Biochemist: How does a nanobody grip a mostly helical surface where acidic and basic side chains lie among amides and a few greasy groups? Burying a charge costs hydration, so shape and polarity both matter. The target is DNA photolyase from a Marinimicrobia bacterium, possibly just one domain of it.

Target sequence: MQAAVPSNIFVSWSMNPQVFIDHEEARTATINQRLQSARQLADAGIIVGFHFHPIVYYHGWNADYNELINRIMDMFSPSEVGLISFGTLTFIKPAIKSLRMASMRSKILQMPFADAAGKISYPIDTKKKIFSGLWDVFKPWQDKVFFYFCMEDRQIWESVFGRCYETNDDFENDLFNSVSKKLHNNSEPIISQKF

Starting nanobody: QVQLVESGGGLVQAGGTLKLSCAASGSTSNIVKMAWYRQAPGKQRELVASITRGDNTDYADSVKGRFTISKDNAENTLYLRMNSLKPEDTAVYYCKASSTTYDPFNRYWGQGTQVTVSS

Structural biologist: All structures here are computed, and every verdict on binding comes from assessing those models, without measurement. Numbering runs sequentially along each chain, with no antibody scheme.

In the starting model, the binder's CDR1 rests against target R39 and the stretch from M73 to F76. CDR2 reaches target D43, E80 and K144, among others, while CDR3 gathers around target D74.

Biochemist: What does G54->L do to the binder?

Structural biologist: It is predicted to be very harmful. G54, in CDR2, hydrogen-bonds through its backbone to target D43, and the leucine variant has no reliable docking arrangement. Glycine may allow a close approach or a backbone turn that a side chain disrupts.

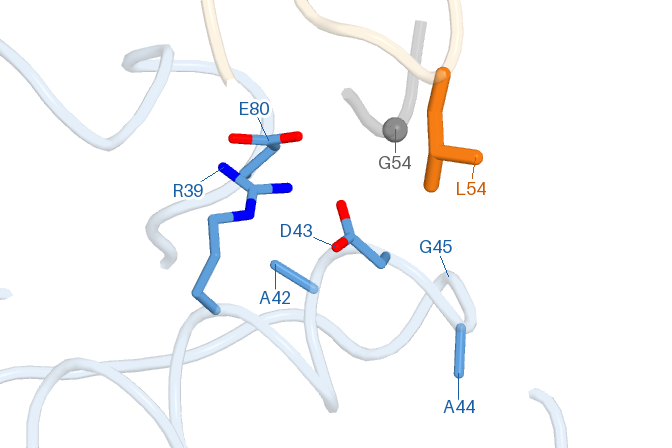
G54->L near target R39, D43 and E80, with the old side chain gray, the new one orange and target residues blue. Each close-up shows one of several predicted models, with close polar atoms joined by dashes; the discussion ignores those that don't recur across predictions.

Biochemist: And V32->Y, in CDR1?

Structural biologist: Predicted binding is greatly reduced. The valine nestles against target R39 and M75, whereas with tyrosine the binder cannot be placed with confidence. The ring is probably too large for that space.

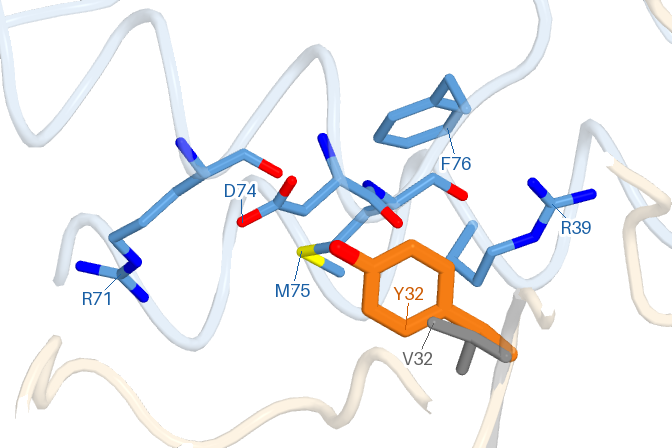
V32->Y, laid onto the earlier design's pose, near target R39, D74 and M75.

Biochemist: How does S98->L fare in CDR3?

Structural biologist: This substitution is predicted to be severely harmful. S98 lies against target D74 and hydrogen-bonds to its backbone. Leucine leaves the pose uncertain, plausibly because it removes the hydroxyl and puts hydrocarbon bulk beside an acid.

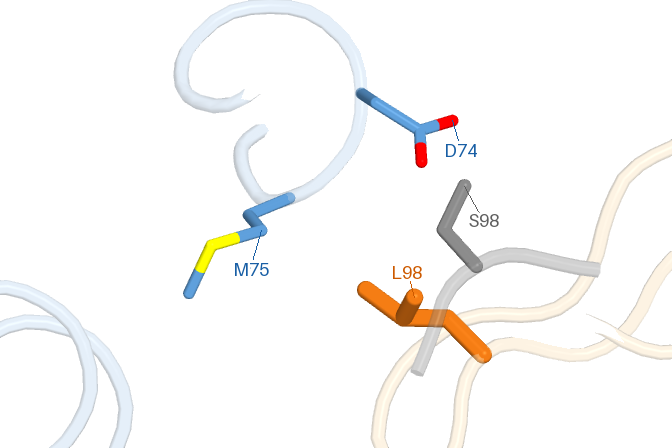
S98->L beside target D74 and M75.

Biochemist: What about R53->K, in CDR2?

Structural biologist: Predicted binding is sharply reduced. R53 leans on target D43 and forms a salt bridge with it, despite the nearby positive charge of target R39. Lysine keeps the charge but yields no dependable complex, which suggests that arginine's reach or its flat, multiply hydrogen-bonding guanidinium matters.

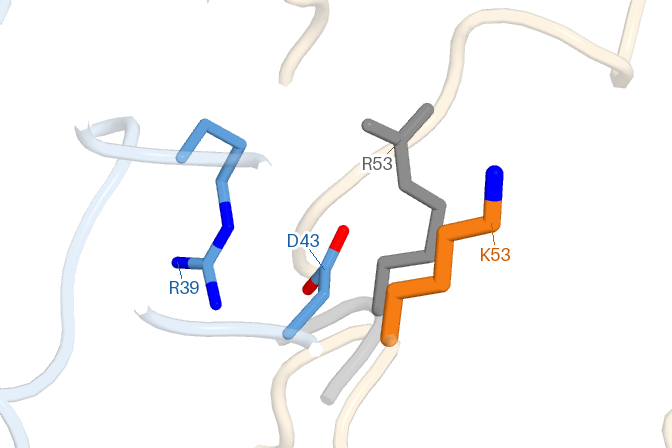
R53->K with target R39 and D43.

Biochemist: What happens with D55->G?

Structural biologist: It is predicted to be harmless, with no clear benefit. Neither residue makes lasting contact with the target at this CDR2 position, so the acid appears dispensable. The starting sequence remains the best design so far.

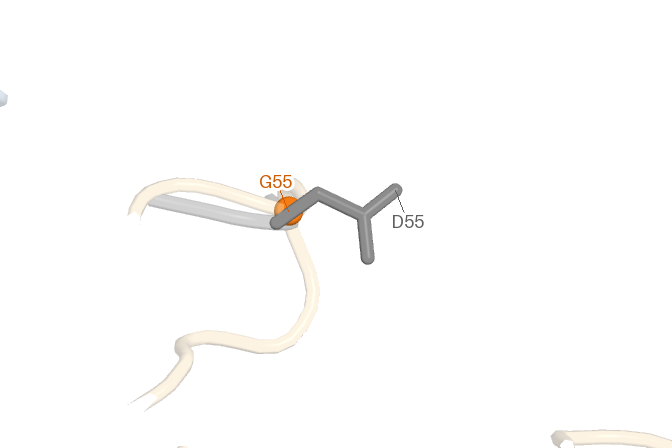
D55->G, with no target residue close enough to be drawn.

Biochemist: And T100->S, in CDR3?

Structural biologist: Predicted binding is improved. The threonine has no persistent partner, but the serine's backbone hydrogen-bonds to target R71. Binder Y102 also settles against R71, while binder R107 loses its salt bridge to target E67. Dropping the branching methyl group may let the loop sit differently. T100->S is carried forward into the best design so far.

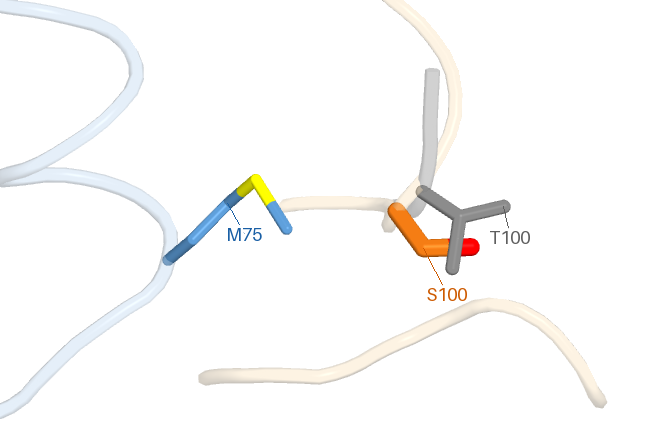
T100->S near target M75.

Biochemist: On that background, what does G54->K do?

Structural biologist: It is predicted to be strongly harmful. Lysine touches target D43, but without glycine's backbone hydrogen bond and without forming a salt bridge. Binder T52 loses contact with target F76, and a new backbone hydrogen bond from binder Y59 to target K144 does not compensate. Taken with leucine, this suggests that a sizeable side chain here displaces CDR2.

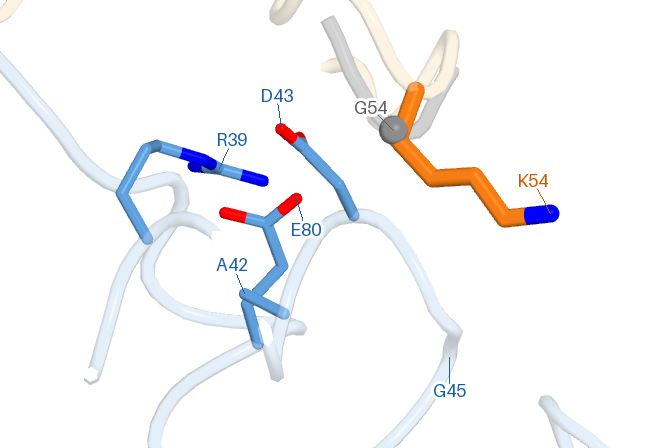
G54->K near target R39, D43 and E80.

Biochemist: How about R53->V?

Structural biologist: Predicted binding is much reduced, and no trustworthy pose emerges. Valine cannot reproduce arginine's salt bridge to target D43. Since lysine also does poorly, the position seems to need both arginine's charge and its shape.

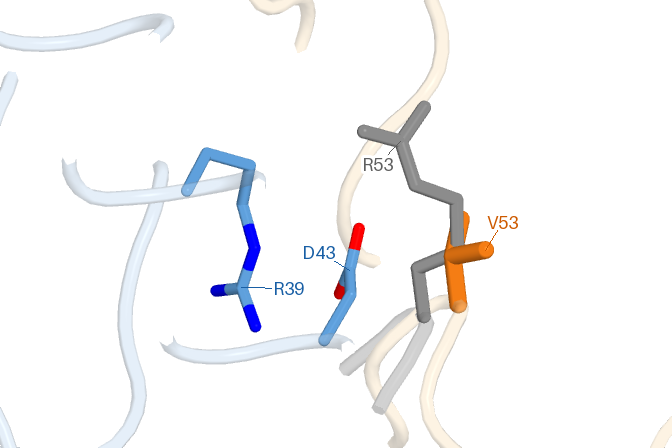
R53->V with target R39 and D43.

Biochemist: What comes of Y102->H, in CDR3?

Structural biologist: Predicted binding is essentially unchanged. Tyrosine rests on target R71, whereas histidine lies against target N32, and binder R107 regains its salt bridge to target E67. The two arrangements seem roughly equivalent, and the best design so far keeps tyrosine.

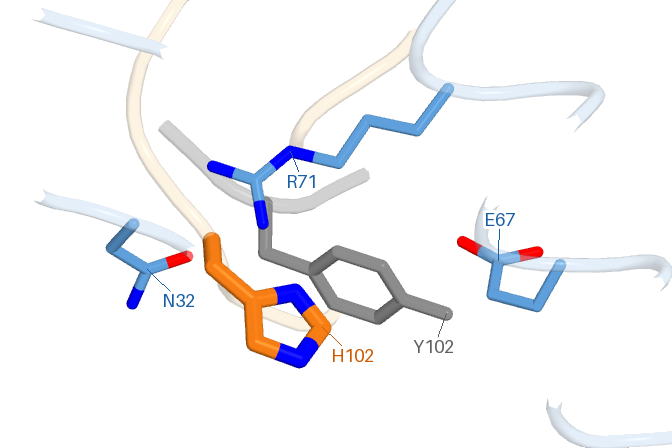
Y102->H among target N32, E67 and R71.

Biochemist: And Y102->F?

Structural biologist: That is predicted to be harmful. Like histidine, phenylalanine trades target R71 for N32, and the bridge from binder R107 to target E67 returns, so these contacts do not explain the difference. One possibility is that these polar surroundings favor a ring able to hydrogen-bond, as tyrosine and histidine can.

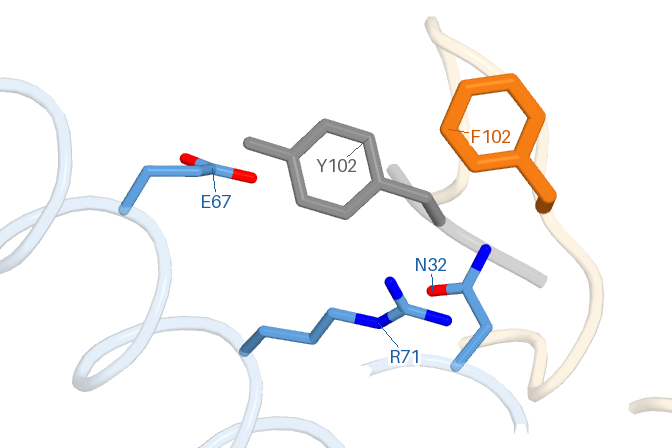
Y102->F among target N32, E67 and R71.

Biochemist: Back in CDR2, what does D58->V do?

Structural biologist: Predicted binding is heavily reduced. D58 sits against target P78 and K144, forming a salt bridge with that loop lysine. Valine offers no counter-charge, and the binder's placement becomes uncertain.

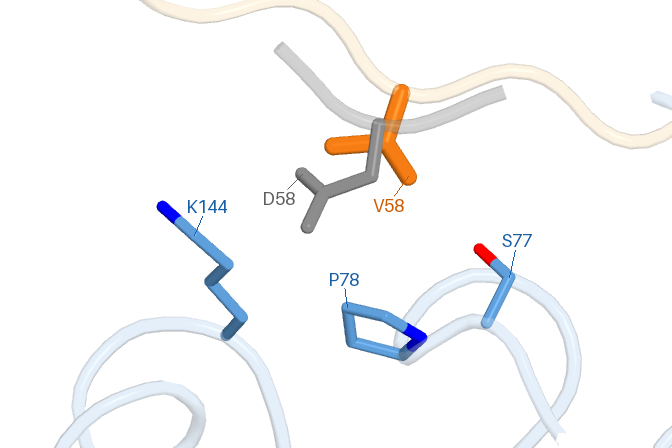
D58->V near target S77, P78 and K144.

Biochemist: What about D58->W?

Structural biologist: It too is predicted to be very harmful. In principle an indole can stack on proline or attract a lysine's charge, but no convincing complex forms. Extra surface apparently cannot replace the salt bridge to target K144.

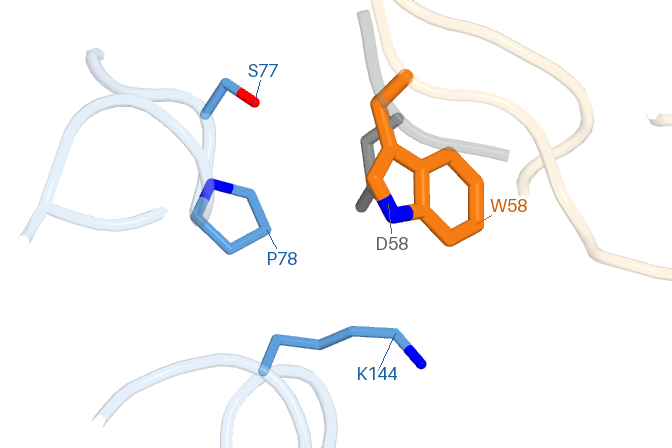
D58->W near target S77, P78 and K144.

Biochemist: How does T52->Y turn out?

Structural biologist: Predicted binding is drastically reduced. T52, in CDR2, tucks against target F76, S77 and E80, hydrogen-bonding to the glutamate. Tyrosine carries its hydroxyl much farther out, on a ring that probably does not fit, and the model finds no secure pose.

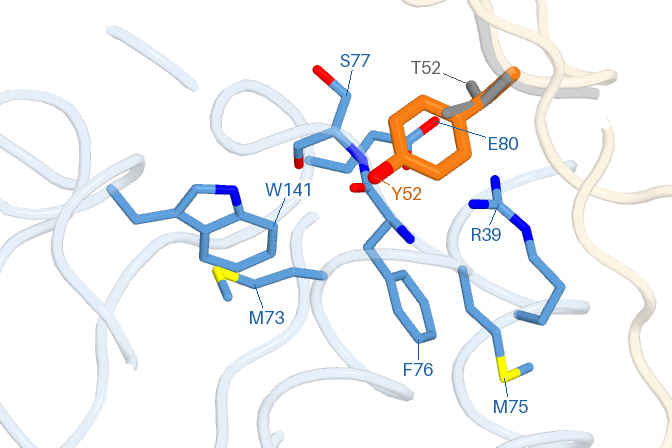
T52->Y, laid onto the earlier design's pose, near target F76, S77 and E80.

Biochemist: And D58->T?

Structural biologist: The substitution is predicted to be highly harmful, again leaving the docking unresolved. Threonine is small and polar, yet fares poorly like valine and tryptophan. All lack the carboxylate, so losing the pairing with target K144 is the simplest shared explanation.

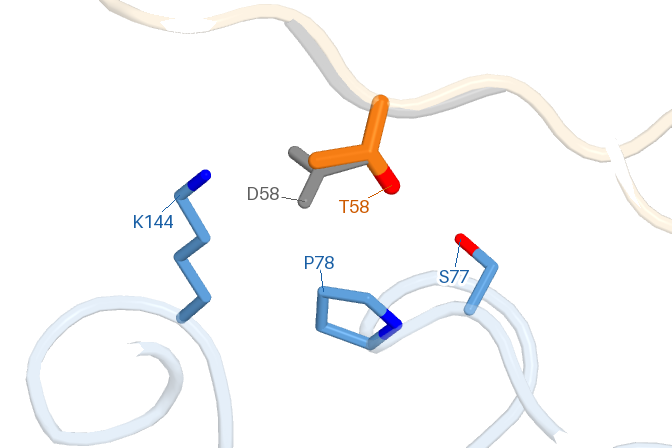
D58->T, laid onto the earlier design's pose, near target S77, P78 and K144.

Biochemist: What does T52->K give?

Structural biologist: Greatly reduced predicted binding. Lysine might in principle pair with target E80, but threonine's close fit and hydrogen bond give way to an unreliable pose. As with tyrosine, the side chain is probably too long for this spot.

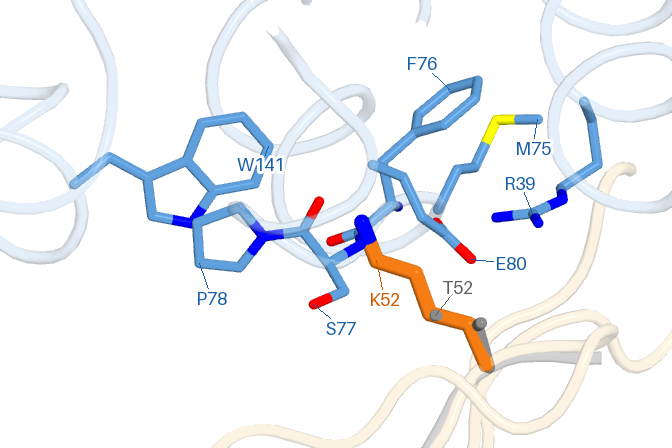
T52->K, laid onto the earlier design's pose, near target F76, S77 and E80.

Biochemist: What about N56->A, also in CDR2?

Structural biologist: It is predicted to be helpful. Asparagine touches target E80 and hydrogen-bonds to it, while alanine keeps only the touch. Elsewhere, binder R107 recovers its salt bridge to target E67, although the Y102 variants show that this alone does not ensure a gain. Perhaps the amide's bond does not repay the cost of shedding water. N56->A joins T100->S in the best design so far.

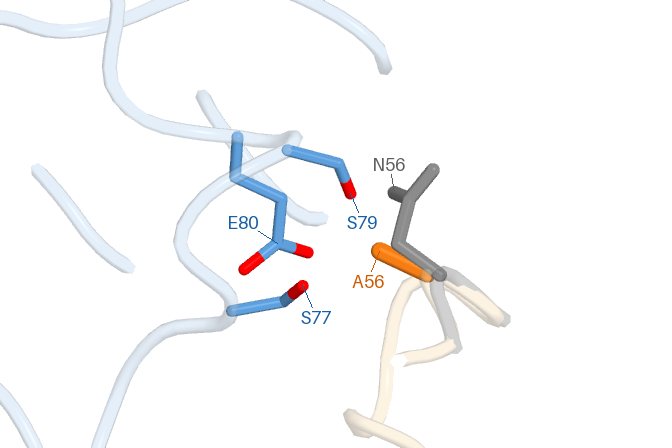
N56->A near target S77, S79 and E80.

Biochemist: And P104->S, in CDR3?

Structural biologist: Predicted binding is improved, and the substitution is kept. Proline has no steady partner, and serine only grazes target N32 and R71. The larger changes are nearby: binder S100 gains a hydrogen bond to target Q36 and contact with M75, and binder Y102 meets target Q33. Removing proline's backbone constraint plausibly lets the loop settle along that helix.

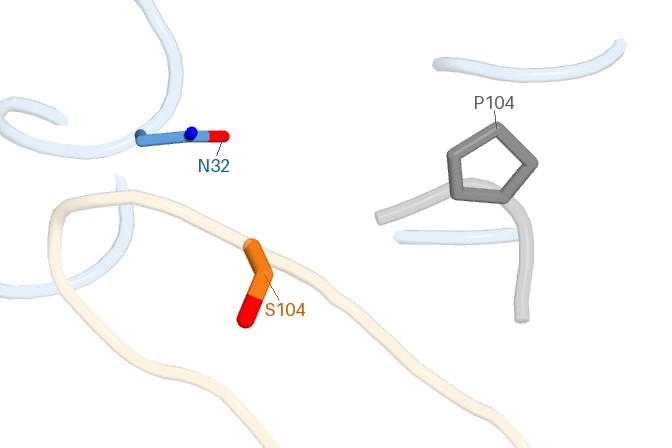
P104->S near target N32, with the old binder laid onto the new pose.

Biochemist: Which design comes out best overall?

Structural biologist: The one with N56->A + T100->S + P104->S. Its modelled interface is confident, and its predicted binding is greatly improved over the start.

Final nanobody: QVQLVESGGGLVQAGGTLKLSCAASGSTSNIVKMAWYRQAPGKQRELVASITRGDATDYADSVKGRFTISKDNAENTLYLRMNSLKPEDTAVYYCKASSSTYDSFNRYWGQGTQVTVSS

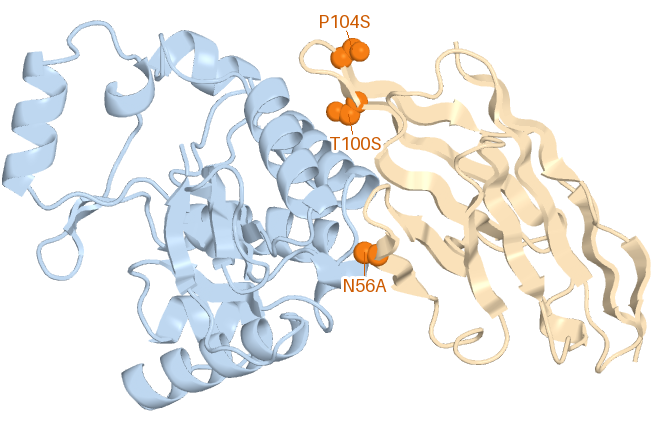
The final complex, with the target pale blue, the binder pale orange and side chains that differ from the start as orange spheres.

Biochemist: So what does this target want from a binder?

Structural biologist: The predictions favor keeping binder R53 paired with target D43, and binder D58 with target K144. They also favor compact residues where the binder comes close: V32 against target R39 and M75, T52 at E80, glycine 54 at D43 and S98 at D74. Binder K33 hydrogen-bonds to the backbone of target M73 and F76, while binder K96 and R107 pair with target D74, though no variant tests these positions.

The predicted gains come from alanine at binder position 56 and serines at 100 and 104, the serines apparently working through the shape of CDR3. In the final model, that loop hydrogen-bonds to target N32, Q36 and Q40, and binder F105 rests on target R71 and M75. A polar ring is favored at 102. The models argue against adding bulk at the close-fitting positions, removing the acid at 58, or assuming that lysine can stand in for arginine at 53.